Mutations in a minibinder against a putative bacterial nucleotidyltransferase

The target is a putative nucleotidyltransferase from bacteria, with the sequence: MFGLKPAHIDAINQCFAHYPAIERVVVYGSRAKGNYRPGSDIDLTIVDNGLSFGELMRLENELDDLLLPYKIDLSLKRQISNPDLLAHIERVGQLFYDQEKWLDKASKN

The starting binder has the sequence: MEKLIEKILYAIRDLYADVRRIAKKNDKLKGDFEKADKIFFAIIDNPNPTVEQAEKVYRQILKILEKVKKLDQ

Computed backbone of the complex, before any changes:
């Protein structure tokens, strides 16, 4: 999925789950379009409700500590002002993480 | 004013990330990394940093980065 190992997707989403203010994360760019290369970045944008700057910095450290063979390009969607980027995300963006779906998965255990 | 502080904090973040990237691979640099980590999050968690405080942290982390780059070679 997105050219990523399922275990890597799960590890990334576990980091997002540490922060209740993260409601959804959307993947865009080549991995969303399917024209990625093995070394392509993972372009992710966060739909948040009050994620602080300190929480974002700590999240970046947690993702970096996973030691994955990918560069994760992470942004807050509410901070994107470039209309071409917003249009791209709207056109090709796919759901990468959903807090409600994650909580439902956890509740079945 | 908030834009200037935010710009400096993002610049600090970039230096901190470089220190972290280099120092994670070398146990001999653990102390330098821990120092950078402590001062980085102290300024990040400060709700009202001054320009002077932010610039001081920038210089401190830049000095650590220069040290770890030299020792990593």

All structures and binding effects described here are computed predictions, not experimental measurements.

The first mutant changes binder Glu6, a first-helix residue with no steady target contact, to Leu. This raises predicted affinity. Leu6 rests against target Phe53 and Gln79, probably giving the aromatic ring a nonpolar partner that glutamate could not supply. This mutant becomes the parent, the best design so far, on which further mutations are made.

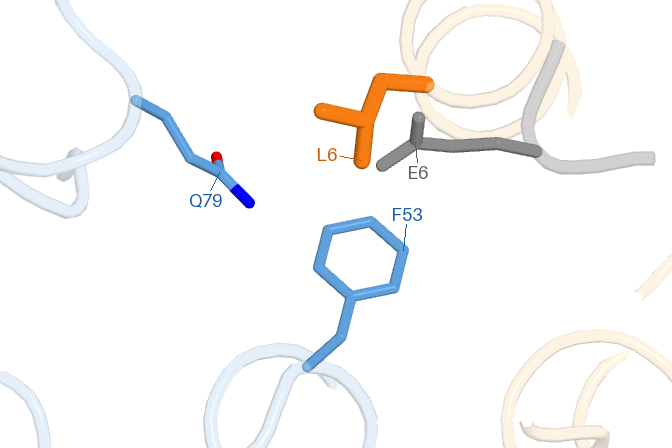
Glu6 to Leu beside target Phe53 and Gln79, with the old side chain gray, the new one orange and target residues blue. The close-ups each come from a single predicted structure, whose polar contacts are dashed; the text follows the consensus of the predictions, so the two can differ.

Further along that helix, Arg20, which lies against target Asn61 and forms a salt bridge with Asp65, becomes Glu. The binder bearing Glu20 is predicted to engage the target far less tightly than the parent does. It cannot be placed reliably on the target, plausibly because a negative charge now faces an acidic patch.

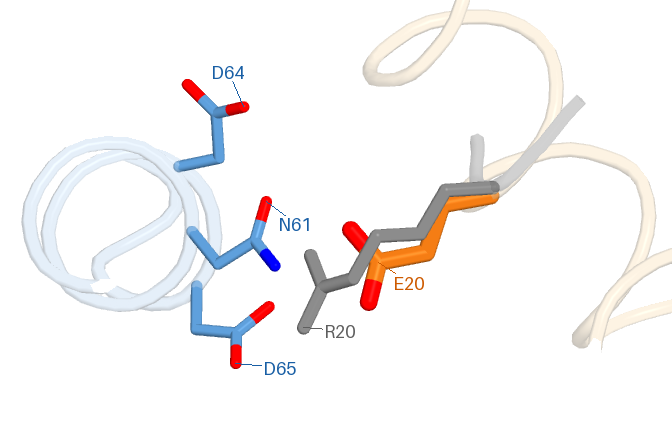
Arg20 to Glu, laid onto the parent's pose, with target Asn61, Asp64 and Asp65.

In the binder's second helix, Phe40, which touches target Met57, becomes Met. In short, worse binding is expected. Met40 still meets Met57, while binder Tyr10 gains contact with target Leu56 and Gln79, and binder Arg13 hydrogen-bonds to the backbone of target Leu74. These gains apparently do not make up for losing a broad, rigid ring.

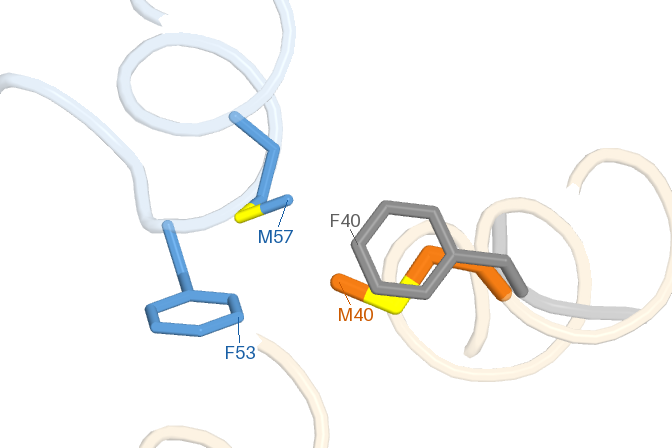
Phe40 to Met, with target Phe53 and Met57.

Arg13 to Met replaces a first-helix residue that lies on target Met57, hydrogen-bonds to Asn61 and pairs with Asp64. Against the parent, its computed binding is judged far worse. No dependable bound arrangement emerges. Methionine can mimic arginine's nonpolar stem, so the charged, hydrogen-bonding tip is probably what is missed.

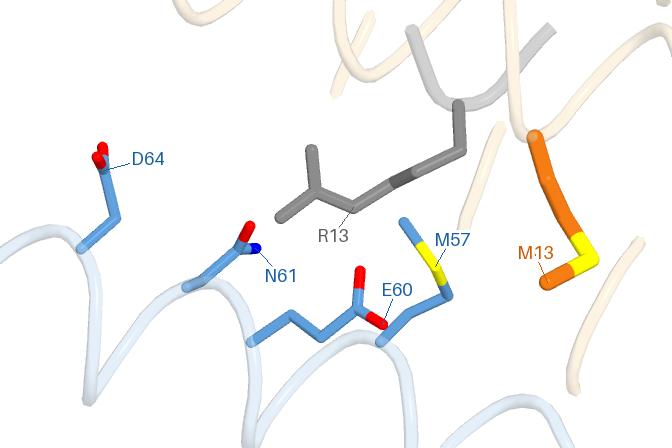
Arg13 to Met, with target Met57, Glu60, Asn61 and Asp64.

Binder Asp45, which forms a salt bridge from the second helix to target Arg58, becomes Val. The predicted interface is much poorer than the parent's, and the binder's position is uncertain. Valine cannot balance the arginine's charge, which suggests that this ion pair helps anchor the helix.

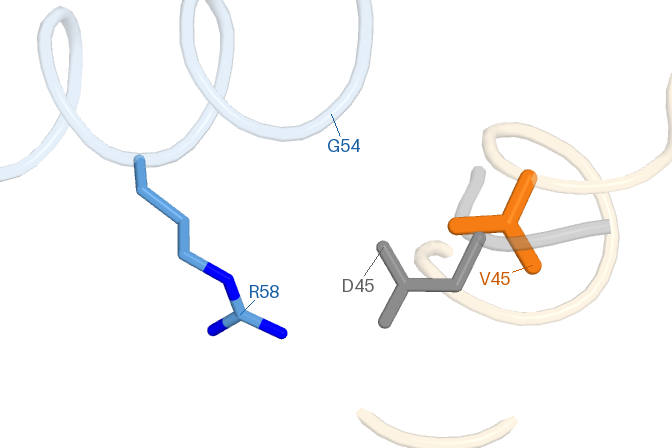
Asp45 to Val, with target Gly54 and Arg58.

Arg20 to Lys alters the binder residue that touches target Asn61 and pairs with Asp65. The effect is to lower predicted affinity. Yet Lys20 hydrogen-bonds to Asn61 and bridges both Asp64 and Asp65, and binder Phe41 also reaches Asn61. The contacts do not explain the loss, though arginine's flat, broad tip may suit this surface better.

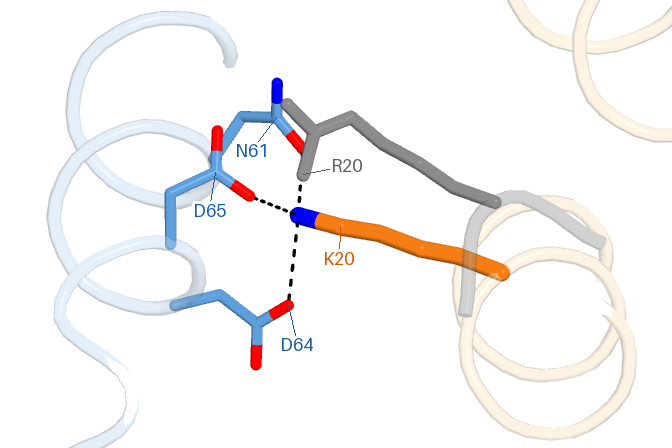
Arg20 to Lys, with target Asn61, Asp64 and Asp65.

Binder Leu6, resting on target Phe53 and Gln79, becomes Ser. This mutant is modelled as holding the target less tightly than the parent does. Ser6 loses Phe53 and only grazes Gln79, although binder Tyr10 now leans on that glutamine. Serine is probably too short and polar to cover the ring.

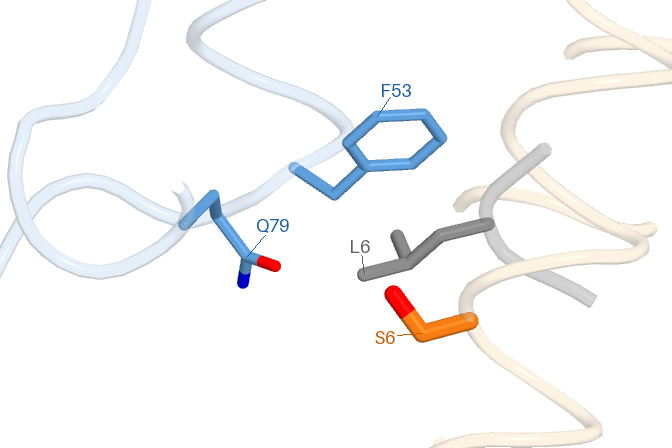
Leu6 to Ser, with target Phe53 and Gln79.

The next mutant combines Tyr10 to Gln with Phe40 to Trp. In the parent, first-helix Tyr10 touches target Phe53 and hydrogen-bonds to Gln79, while Phe40 meets target Met57. The prediction, in brief, is far worse binding. Gln10 scarcely reaches Phe53, and Trp40 stays on Met57. Lost aromatic packing at position 10 is a plausible cause, but the bulk of tryptophan may also contribute.

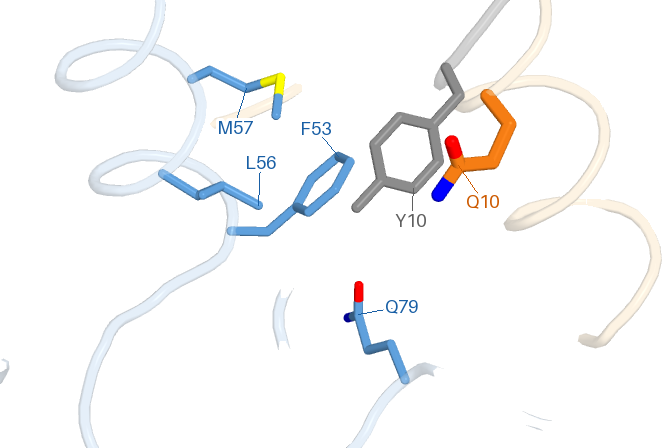
Tyr10 to Gln, with target Phe53, Leu56, Met57 and Gln79.

Leu9, a first-helix neighbor of target Phe53, becomes Val. Compared with the parent, the mutant is predicted to bind less well. Val9 still touches Phe53, so no lost partner accounts for this. The shorter, beta-branched side chain may fit less snugly or favor the helix less.

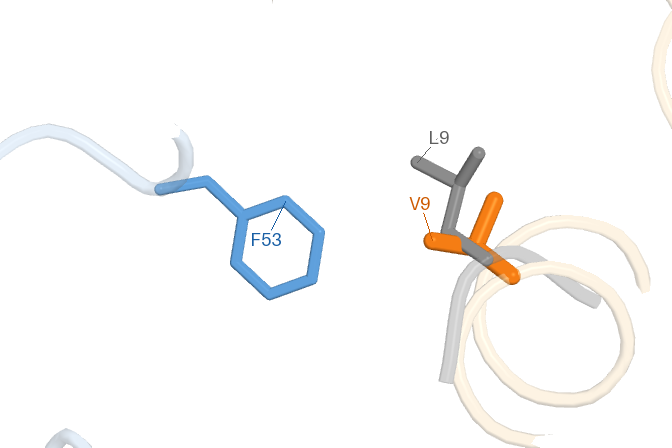
Leu9 to Val, with target Phe53.

Glu2 to Ser and Ile44 to Ala come together. Glu2, in the binder's opening loop, has no steady target contact, whereas second-helix Ile44 lies against target Phe53 and Met57. The computed interface is far better than the parent's. Ala44 keeps Phe53 and forms a backbone-to-backbone hydrogen bond with target Gly54, binder Tyr10 settles against target Gln79, and Ser2 stays uninvolved. A smaller side chain may let the backbones approach, although neither mutation is tested alone. Both are carried forward.

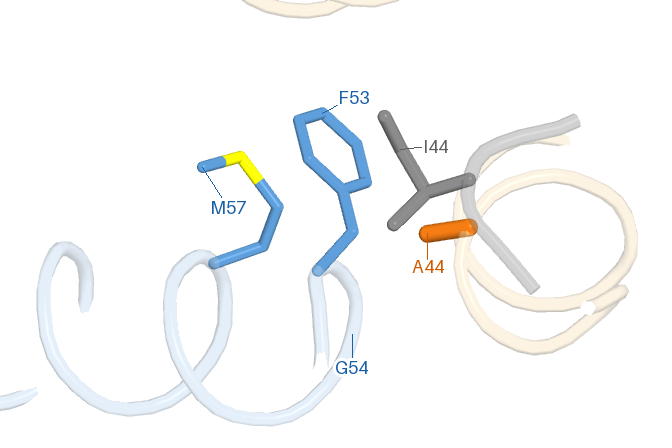
Ile44 to Ala, with target Phe53, Gly54 and Met57.

Asp27, early in the binder's second helix and without a lasting target contact, becomes Pro. This mutation raises predicted affinity. Pro27 has no target partner either, but binder Arg20 and Lys24 gain salt bridges to target Asp64, and binder Phe40 reaches target Phe53. Proline often suits the start of a helix and may act indirectly by fixing the local backbone. This mutant is the new parent.

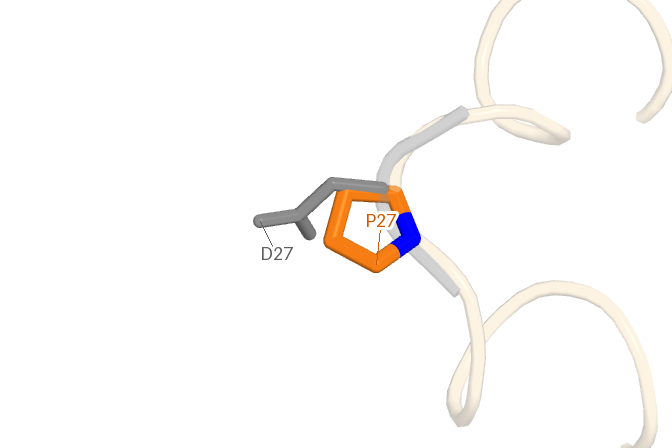
Asp27 to Pro, with no target residue close enough to be drawn.

In this parent, Arg20 touches target Asn61 and pairs with both Asp64 and Asp65, and it is again changed to Glu. The resulting binder is expected to engage the target far more weakly. As before, it has no trustworthy bound position, consistent with repulsion from the two aspartates.

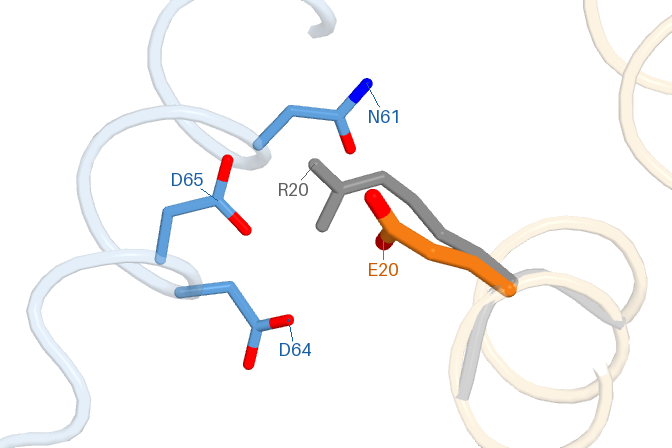
Arg20 to Glu, overlaid on the parent's pose, with target Asn61, Asp64 and Asp65.

Met1 to Pro changes the binder's first residue, which has no steady hold on the target. The short version is that predicted binding hardly changes. Pro1 likewise finds no partner, as might be expected of a loose chain end, and the parent keeps Met1.

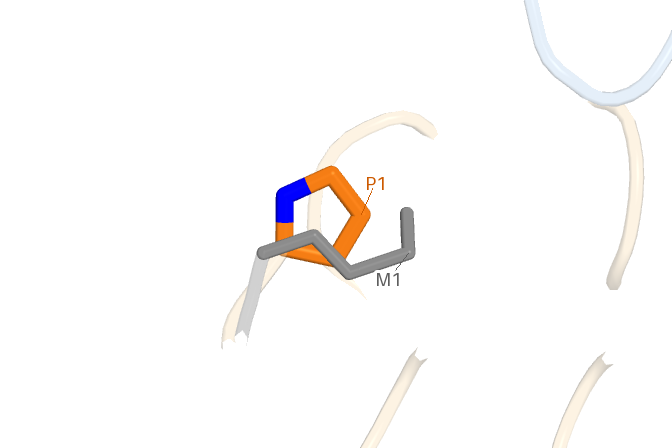
Met1 to Pro, with no target residue near enough to show.

Leu15 to Pro and Arg21 to Ala alter two residues of the binder's first helix, neither in regular contact with the target. Set against the parent, the mutant's computed binding is worse. Neither new residue engages the target, though binder Tyr10 gains target Leu56. A mid-helix proline breaks backbone hydrogen bonding and may distort the binding face, but its effect cannot be separated from that of Ala21.

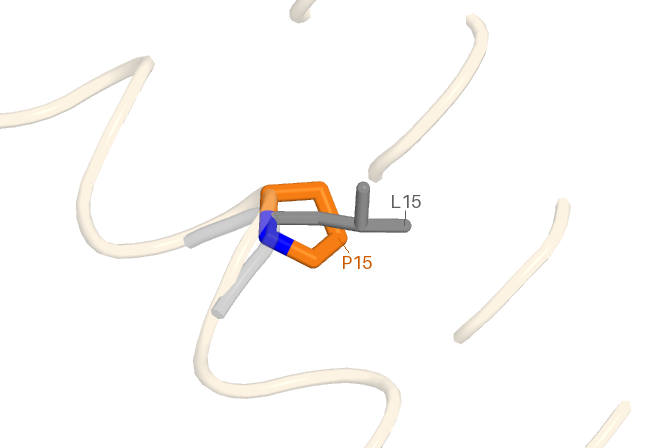
Leu15 to Pro, with no target residue close enough to appear.

Binder Arg20, the partner of target Asn61, Asp64 and Asp65, becomes Val. The modelled interface is poorer than the parent's. Val20 makes no lasting contact, binder Lys24 loses its bridge to target Asp64, and binder Leu6 leaves target Gln79. Valine presumably forfeits attraction without adding repulsion, which would explain a milder loss than with glutamate.

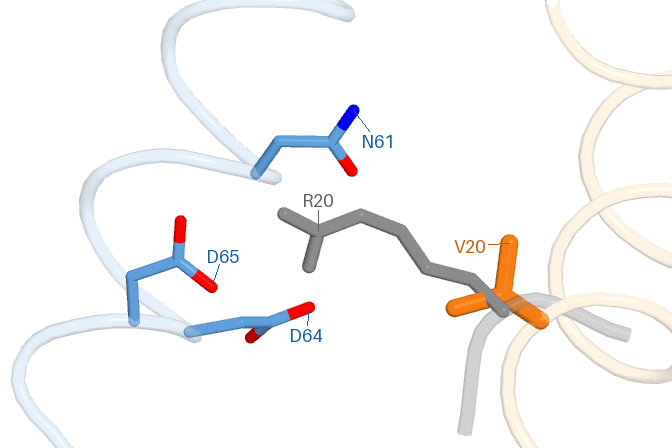
Arg20 to Val, with target Asn61, Asp64 and Asp65.

Leu9 to Thr and Arg20 to Asn together change one binder residue lying on target Phe53 and another engaging target Asn61, Asp64 and Asp65. The pair sharply lowers predicted affinity, and the mutant cannot be positioned with confidence. Nonpolar packing and charge pairing probably both suffer, though each mutation's share is unknown.

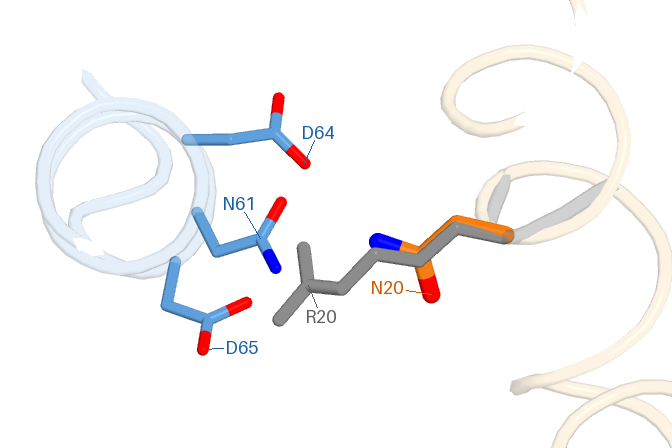
Arg20 to Asn, laid onto the parent's pose, with target Asn61, Asp64 and Asp65.

Arg20 to Gln is combined with Lys24 to Ser. Both original first-helix residues pair with target Asp64 and Asp65, and Arg20 also touches target Asn61. The binder bearing these mutations is predicted to hold far less tightly than the parent. Neither new residue keeps a steady contact, the binder shifts, and its Tyr10 no longer rests on target Gln79. Removing both positive charges likely releases this end of the helix.

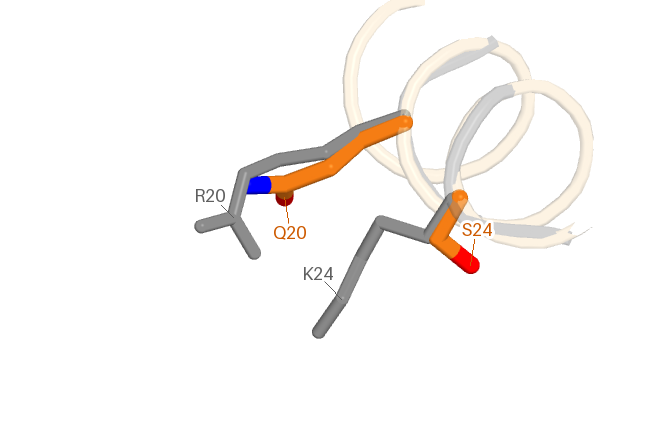
Arg20 to Gln and Lys24 to Ser, with the parent laid onto the new pose and no target residue close enough to be drawn.

Phe41, which lies across target Met57 and Arg58 from the binder's second helix, becomes Val. In brief, weaker binding is predicted. Val41 holds neither partner, and binder Leu6 loses target Gln79, although binder Tyr10 gains target Leu56. Valine seems too short to span the gap that the ring fills.

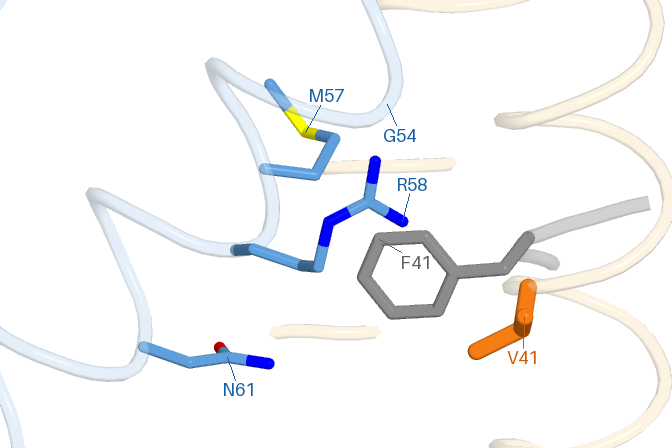
Phe41 to Val, with target Gly54, Met57, Arg58 and Asn61.

Ile61, in the binder's third helix and without steady target contact, becomes Val. Its computed binding is judged about equal to the parent's. Val61 also stays out of the interface, where trimming it by one carbon apparently goes unfelt. The parent keeps Ile61.

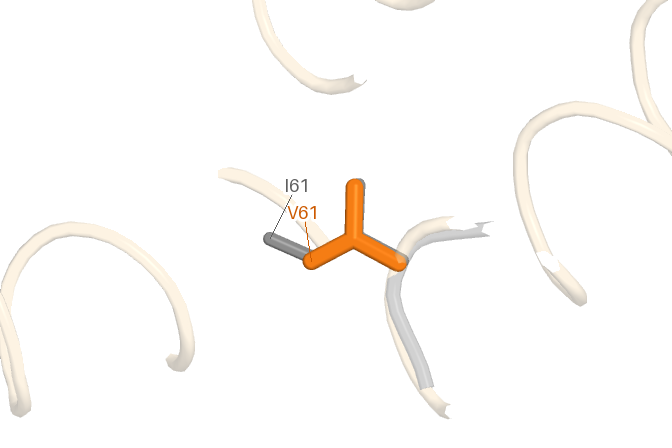
Binder Ile61 to Val, with no target residue near enough to show.

The best design overall carries Glu2 to Ser, Glu6 to Leu, Asp27 to Pro and Ile44 to Ala. It is predicted to bind far better than the starting binder, and its interface is modelled with confidence. Its sequence is: MSKLILKILYAIRDLYADVRRIAKKNPKLKGDFEKADKIFFAIADNPNPTVEQAEKVYRQILKILEKVKKLDQ

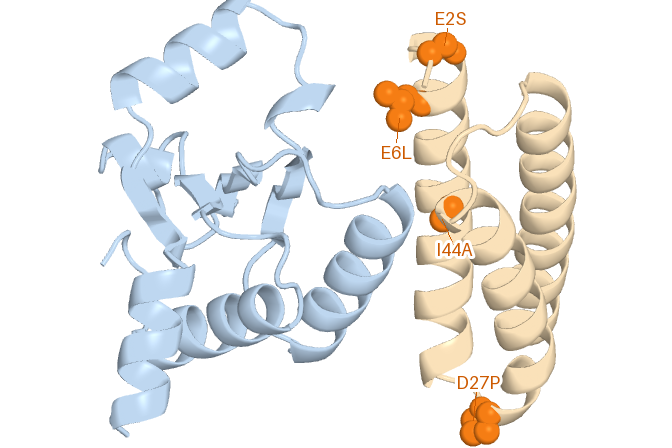
The whole final complex, with the target pale blue, the binder pale orange and side chains that differ from the start as orange spheres.

The predictions favor a binder that covers target Phe53 and Met57 with sizeable nonpolar side chains: Leu9 and Tyr10 on Phe53, Phe40 on both, and Phe41 across Met57 and the adjacent Arg58. Binder Leu6 extends this cover to target Gln79, to which Tyr10 also hydrogen-bonds. Smaller or more polar replacements in this group fare worse. Binder position 44 appears instead to suit a small residue that lets its backbone reach target Gly54, though that evidence comes from a double mutant.

Around this patch, the predictions favor complementary charges. Binder Arg13 lies over target Met57 and reaches a nearby carboxylate, Glu60 in the final complex. Binder Arg20, preferred to lysine, joins Lys24 opposite target Asp64 and Asp65, and binder Asp45 pairs with target Arg58. Binder Tyr16 hydrogen-bonds to target Asn61 but is not varied. Away from the interface, proline is favored at binder position 27, whereas it is suspect in the middle of the first helix. Above all, the predictions argue against removing the charge at binder positions 13, 20 or 45, or placing an acid opposite the target's paired aspartates.